# Side-chain requirements of a minibinder for the ribonuclease P protein component

The target is the protein component of ribonuclease P from Eubacteriales, part of the enzyme that matures the 5′ ends of transfer RNAs. The binding site spans helices, loops and an exposed strand edge, and is rich in arginine and lysine, with aromatic and aliphatic residues among them.

Target sequence: MNKAYRLRKNREFQYVYRRGKSSATAHMVLIVAKRRDKGIKIGFSISKKIGCAVVRNRIKRQMREAVRVEIPRIKPGHTLIFVARAPITKMNFGGLQKDMVYLMKRTKVWMEEP

Starting minibinder, 85 residues: SLEDEGENAVRVTEIMLEDGEHEPDNDDDDGMSSYELLVNVHTDLIKRLKEKLKTASGKEKERIIRIIAKLEVLLKILQEKVANQ

The predicted pose of the binder on its target:
């Protein structure tokens, strides 16, 4: 995932947690907040119950790759936080992508056409 | 609405507390854990909801009171988690 899309600051996470709307599956939570500009920012928060640092870093990499291919379909002017829940370790890559798309549709930030 | 924001924060916090501590994946290492981020979120929402409560009536007032109660319970739990880090 391009670093320009990365949500980087704790203040930005707090803003989304405070102002955002959320939807969840058993495997993850998506929280979405509107931005003042037309940009897209994507952040991740990883449960420590997922495993050790090696396992958590692998899950982060998979989530970044899964969302990267969907970025063209994300409605501009939104910040997204994906919160990984412990059961996510049981998903394959395709299932992870399907959950992300499902949650983006439920929070109304999915575009059928880029 | 501020009420919707409060209810969303409650839902996110309950999930994150159930799943254990979460670490934000950021490049900003200022030492804040996910619990500390949520303490700040709950504190801000409680303050803003209490201010709105001063002019609320009827069902709106009842809803705000319930949300504040939930946020305050979760805030105490979050503060205990931060203290035990």
């Amino acid at each position: 995932m391009n670093k320009a899309y990365r949500l980087r600051k704790n203040r930005e996470f707090q803003y989304v947690y405070r102002r955002g709307k959320s939807s969840a599956t058993a495997h993850m939570v998506l929280i979405v907040a509107k931005r003042r500009d037309k940009g897209i920012k994507i952040g991740f928060s990883i449960s420590k119950k997922i495993g050790c640092a090696v396992v958590r870093n692998r899950i982060k990499r998979q989530m970044r790759e899964a969302v990267r291919v969907e970025i063209p379909r994300i409605k501009p002017g939104h910040t997204l936080i994906f919160v990984a829940r412990a059961p996510i370790t049981k998903m394959n890559f395709g299932g992870l992508q399907k959950d992300m798309v499902y949650l983006m549709k439920r929070t109304k930030v999915w575009m059928e056409e880029p | 609405s501020l009420e919707d924001e409060g209810e969303n924060a409650v839902r996110v916090t309950e999930i994150m507390l159930e799943d254990g501590e979460h670490e934000p994946d950021n490049d900003d290492d200022d030492g804040m854990s996910s619990y500390e981020l949520l303490v700040n979120v709950h504190t801000d929402l409680i303050k803003r909801l209490k201010e709105k409560l001063k002019t609320a009536s009827g069902k709106e007032k009842e809803r705000i009171i319930r949300i504040i109660a939930k946020l305050e319970v979760l805030l105490k739990i979050l503060q205990e988690k931060v203290a035990n880090q």

All structures and binding changes described here are computational predictions, not experimental observations. Each candidate is a mutation of the parent, the best design up to that point, and is compared with it. Residues belong to the binder unless assigned to the target.

(1) The predicted change in binding for L37M is a large increase. In helix 2, L37 rests against target N10, Q14 and Y17, whereas methionine keeps the first two and exchanges target Y17 for target F13. Its flexible, unbranched chain probably fits this helical surface better. Elsewhere, N8 and N40 gain hydrogen bonds to target S22 and Q14, respectively, while E23 loses its salt bridge to target K48. This candidate becomes the parent.

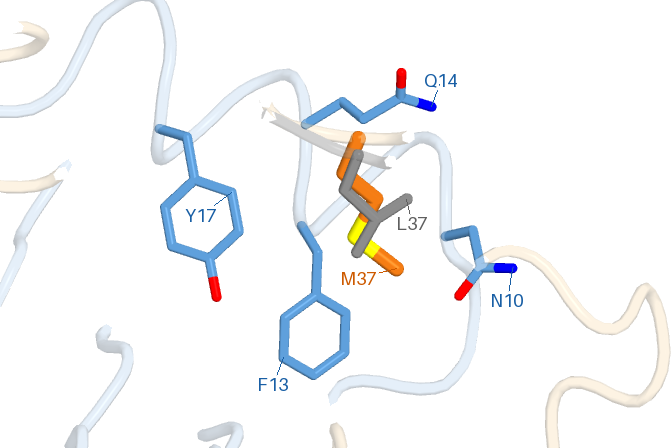
L37M beside target N10, F13, Q14 and Y17, with the old side chain in gray, the new one in orange and target residues in blue. Each close-up shows one of several predicted models, with close polar atoms joined by dashes; some don't hold up in repeat predictions, and the text doesn't count them.

(2) What D19N does is sharply reduce predicted binding. D19, in helix 1, forms a salt bridge with target R85 and a backbone hydrogen bond to target S47. Asparagine is similar in size and keeps the backbone bond, but it is neutral and cannot form the bridge. The missing charge is the likely cause, although N8 also loses contacts with target K21 and S22.

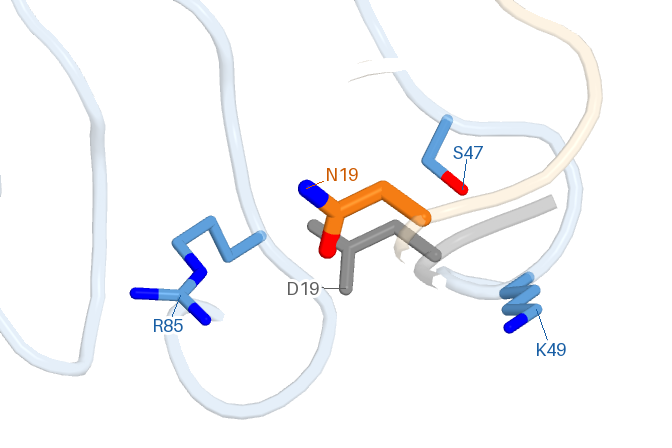
D19N with target S47, K49 and R85.

(3) If P24I is introduced, binding is expected to stay about the same. Proline and isoleucine both lie against target F13 from the binder's strand, which suggests that this contact does not require the proline ring. Nearby contacts are both gained and lost, and the mutation is not kept.

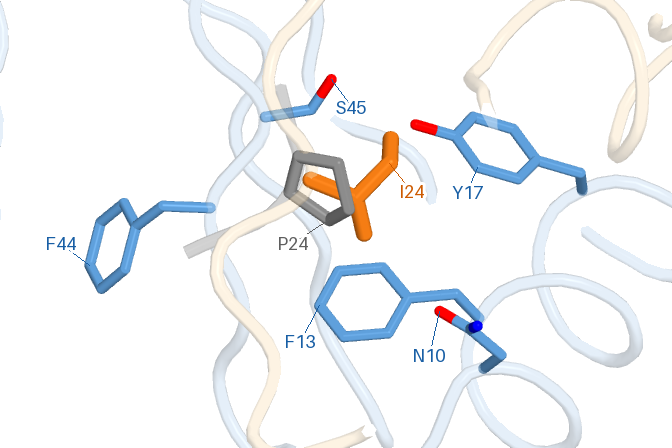
P24I with target N10, F13, Y17, F44 and S45.

(4) The D19E variant is predicted to engage the target less strongly than the parent. Glutamate preserves the salt bridge to target R85 and the backbone bond to target S47, but further along helix 1, N8 trades its contacts with target K21 and S22 for a bond to the backbone of target R19. Accommodating the extra methylene may shift the helix, so length appears to matter alongside charge.

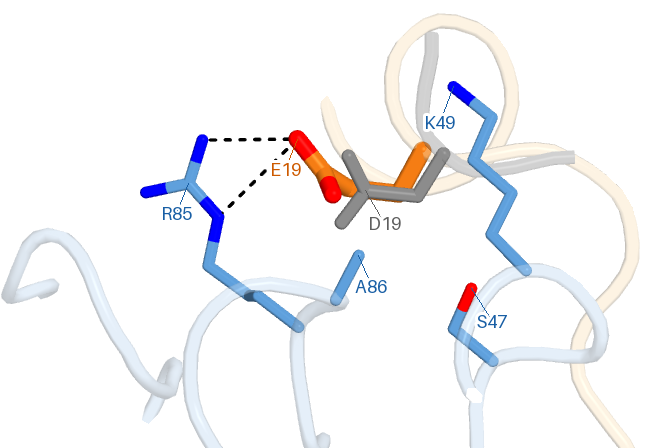
D19E with target S47, K49, R85 and A86.

(5) Following P24H, the modelled complex shows improved binding. Histidine retains the contact that proline makes with target F13, extends to target Y17 and S45, and forms a hydrogen bond with that tyrosine. Since isoleucine brings no gain here, the benefit plausibly comes from a ring that combines packing with a polar bond. P24H joins L37M in the parent.

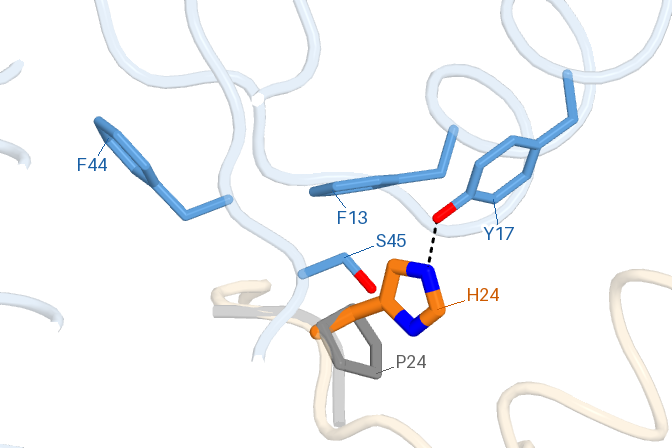
P24H with target F13, Y17, F44 and S45.

(6) For S34A, the computed change in binding is a decrease. Neither serine nor alanine at this helix 2 position makes a lasting contact with the target, so direct contacts do not explain the loss. The hydroxyl may help to organize the binder itself.

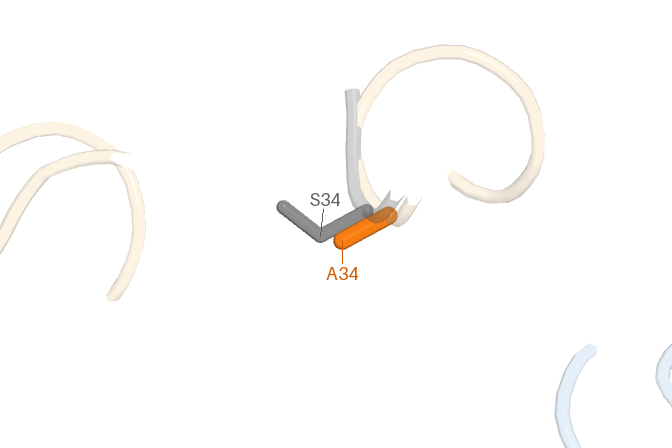
S34A, with no target residue near enough to be shown.

(7) The effect of E5Q is to leave predicted binding essentially as it was. Glutamine in helix 1 still lies against target R19 but gives up the salt bridge made by glutamate. This ion pair seems to contribute little, and the parent retains E5.

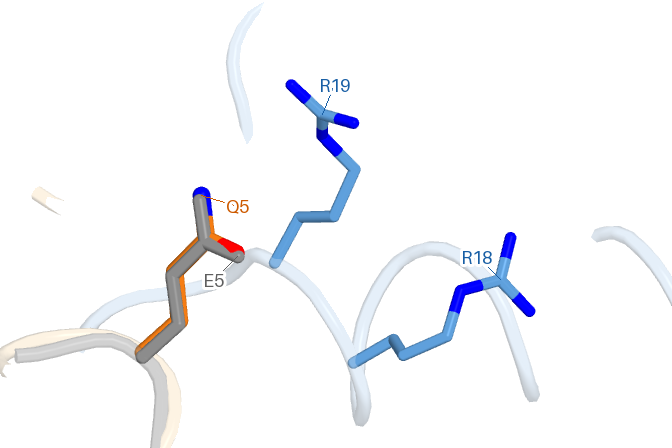
E5Q with target R18 and R19.

(8) If M37Y is introduced, the prediction is a severe impairment of binding. Tyrosine touches target N10 and Q14, as methionine does, and adds a hydrogen bond to the former. However, V12 and L38 lose contact with target Y17, and N40 loses its bond to target Q14. The bulky, rigid ring probably disturbs the surrounding fit by more than its new bond can repay.

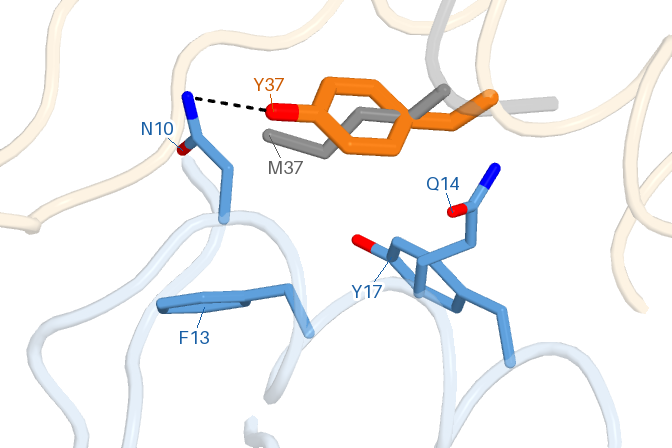
M37Y with target N10, F13, Q14 and Y17.

(9) The D19W variant is modelled as binding far less strongly than the parent. Tryptophan spreads across target R85, A86 and P87, but the aspartate's salt bridge disappears, as does the contact between I15 and target R85. A broader surface apparently cannot replace the charge pair.

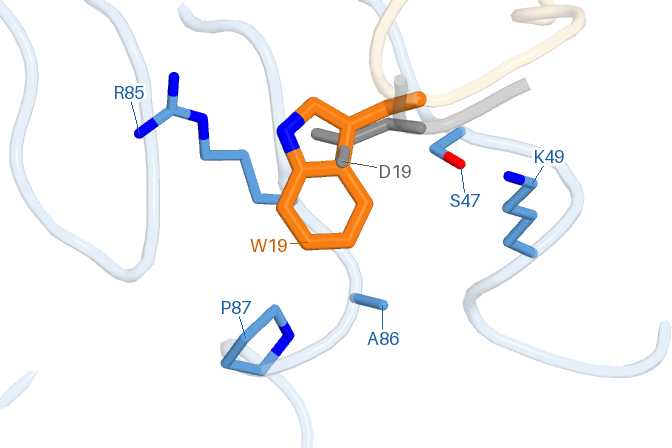
D19W with target S47, K49, R85, A86 and P87.

(10) Following E21D, the complex shows greatly impaired binding in the prediction. Both acids at this loop position lie against target K48, form a salt bridge with it and bond to it backbone to backbone. The shorter chain may strain this arrangement, but the unchanged contacts do not account for so large a loss.

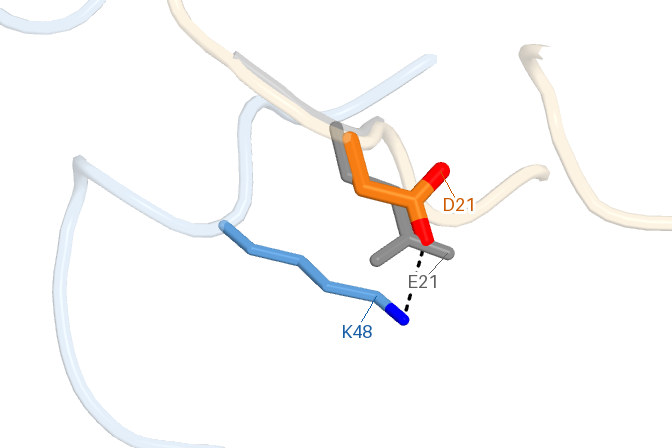
E21D with target K48.

(11) The predicted change for R48K is a decrease in binding. The binder's R48, in helix 2, sits near the like charges of target R18 and R19. Lysine remains positive and comes into direct contact with target R18, so repulsion presumably persists. Why it fares worse than arginine is unclear from the contacts.

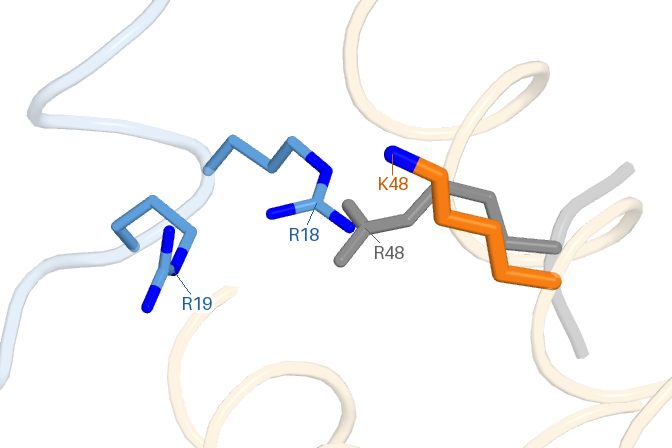
R48K with target R18 and R19.

(12) What L2I does is leave computed binding about where it was. Neither isomer maintains contact with the target from the beginning of helix 1, which is consistent with a neutral exchange. The mutation is not carried forward.

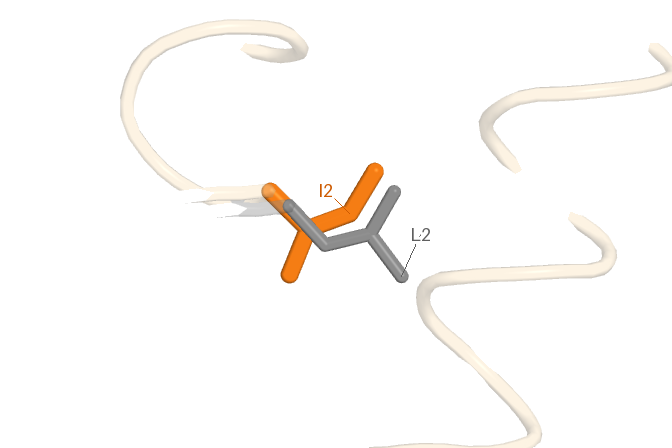
L2I, with no target residue close enough to appear.

(13) If D27R is introduced, no appreciable change in binding is expected. In the loop after the strand, D27 forms a salt bridge with target R8, which the mutation replaces with a pairing of like charges. Packing against that residue and the bond between the two backbones both survive, suggesting that they matter more here than charge. The parent keeps D27.

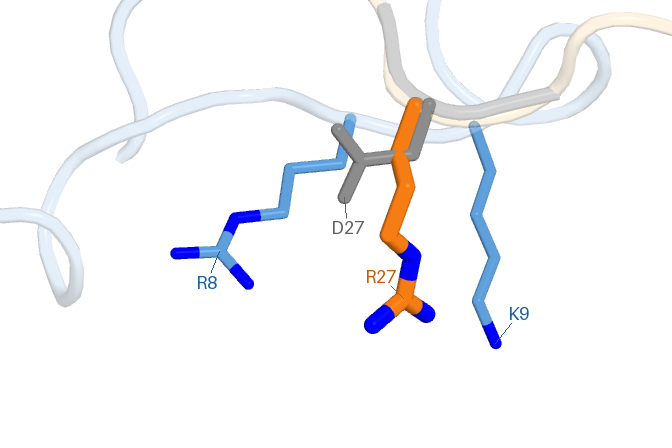
D27R with target R8 and K9.

(14) The D27W variant is predicted to bind more weakly than the parent. Unlike aspartate and arginine, tryptophan only grazes target R8, and the backbone bond passes to D28. Both D28 and D30 also lose hydrogen bonds to target N10. The loop thus seems to tolerate a charge reversal better than a rearrangement of its hydrogen bonds.

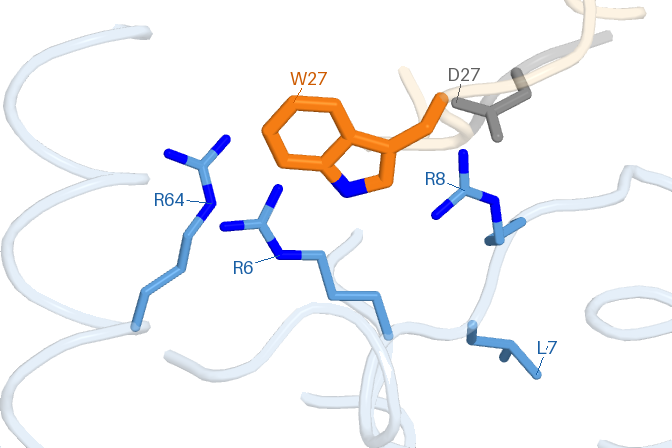
D27W with target R6, L7, R8 and R64.

(15) Following A9F, modelled binding is much weaker. A9 in helix 1 scarcely reaches target Y17. Phenylalanine presses against it, but V12 and M16 lose their own contacts with that tyrosine, and H24 loses contact with target S45. The ring probably crowds a region that its neighbours already fill.

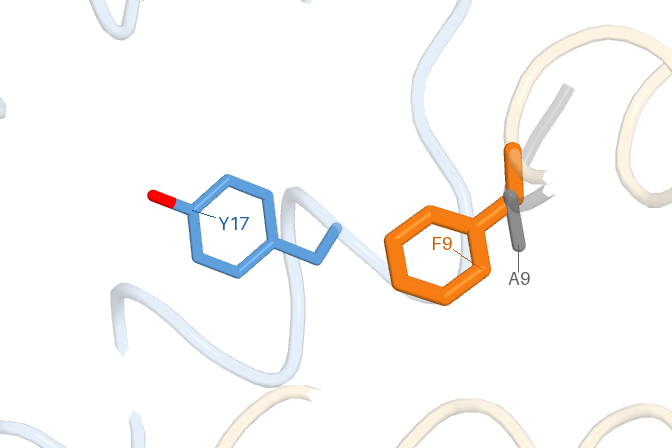
A9F with target Y17.

(16) For M37D, the computed change in binding is a large decrease. Aspartate forms a hydrogen bond to target Q14 but gives up methionine's packing against target N10. As with tyrosine, V12 and L38 part from target Y17, and the bond from N40 to target Q14 is lost. A short, charged group appears poorly suited to a position best served by a flexible nonpolar chain.

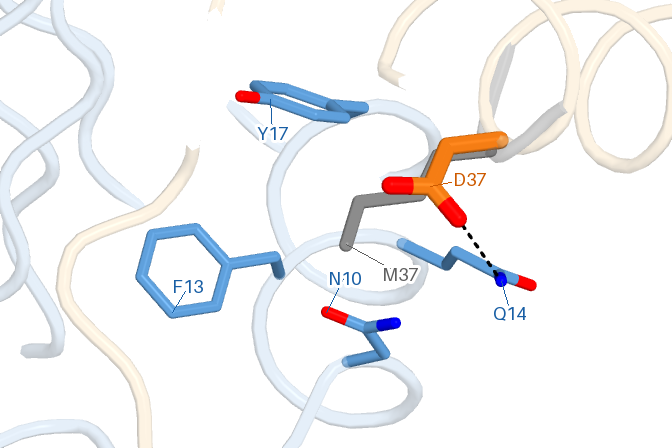
M37D with target N10, F13, Q14 and Y17.

(17) The effect of D19L is to reduce predicted binding greatly. Leucine keeps the backbone bond to target S47 and still touches target R85, but cannot pair with its charge. That arginine also loses its salt bridge with E18 and its contact with I15. Together with the asparagine and tryptophan candidates, this points to a need for a carboxylate at position 19.

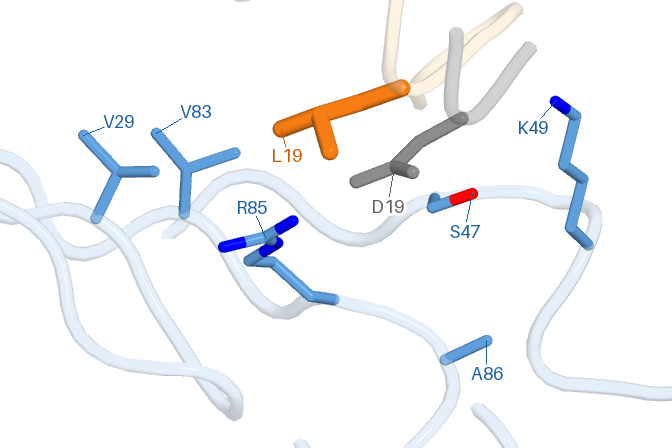
D19L with target V29, S47, K49, V83, R85 and A86.

The best design overall is candidate 5, L37M/P24H. It is predicted to bind far better than the starting design, and its interface is modelled with confidence.

Final sequence: SLEDEGENAVRVTEIMLEDGEHEHDNDDDDGMSSYEMLVNVHTDLIKRLKEKLKTASGKEKERIIRIIAKLEVLLKILQEKVANQ

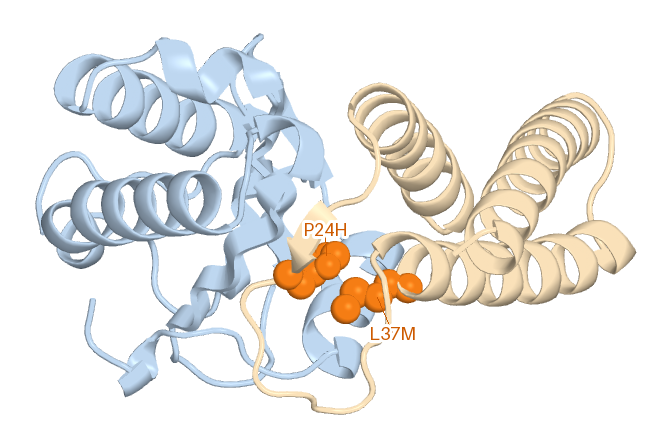
The final complex, with the target in pale blue, the binder in pale orange and the L37M/P24H side chains as orange spheres.

The predictions favor a binder that follows the target's strand edge and packs closely around its aromatic residues. E21, E23, D25 and D27 make backbone hydrogen bonds to target K48, I46, F44 and R8, respectively. Histidine is preferred at position 24, where it meets target F13 and bonds to target Y17, and flexible, nonpolar methionine at position 37, against target N10 and Q14. Position 9 is best kept small, apparently leaving room for V12 and M16 around target Y17.

Although the site is strongly basic, the predicted value of an acid depends on its position. Aspartate is favored at 19, opposite target R85, and glutamate at 21, opposite target K48, and the two acids are not interchangeable. Negative charge appears dispensable at 5 and 27. Serine is preferred to alanine at 34, and arginine to lysine at 48, for reasons the contacts leave open. The predictions argue against neutral residues at 19, aspartate at 37, and bulky aromatics at 9, 27 or 37, where a large ring comes at the expense of neighbouring contacts.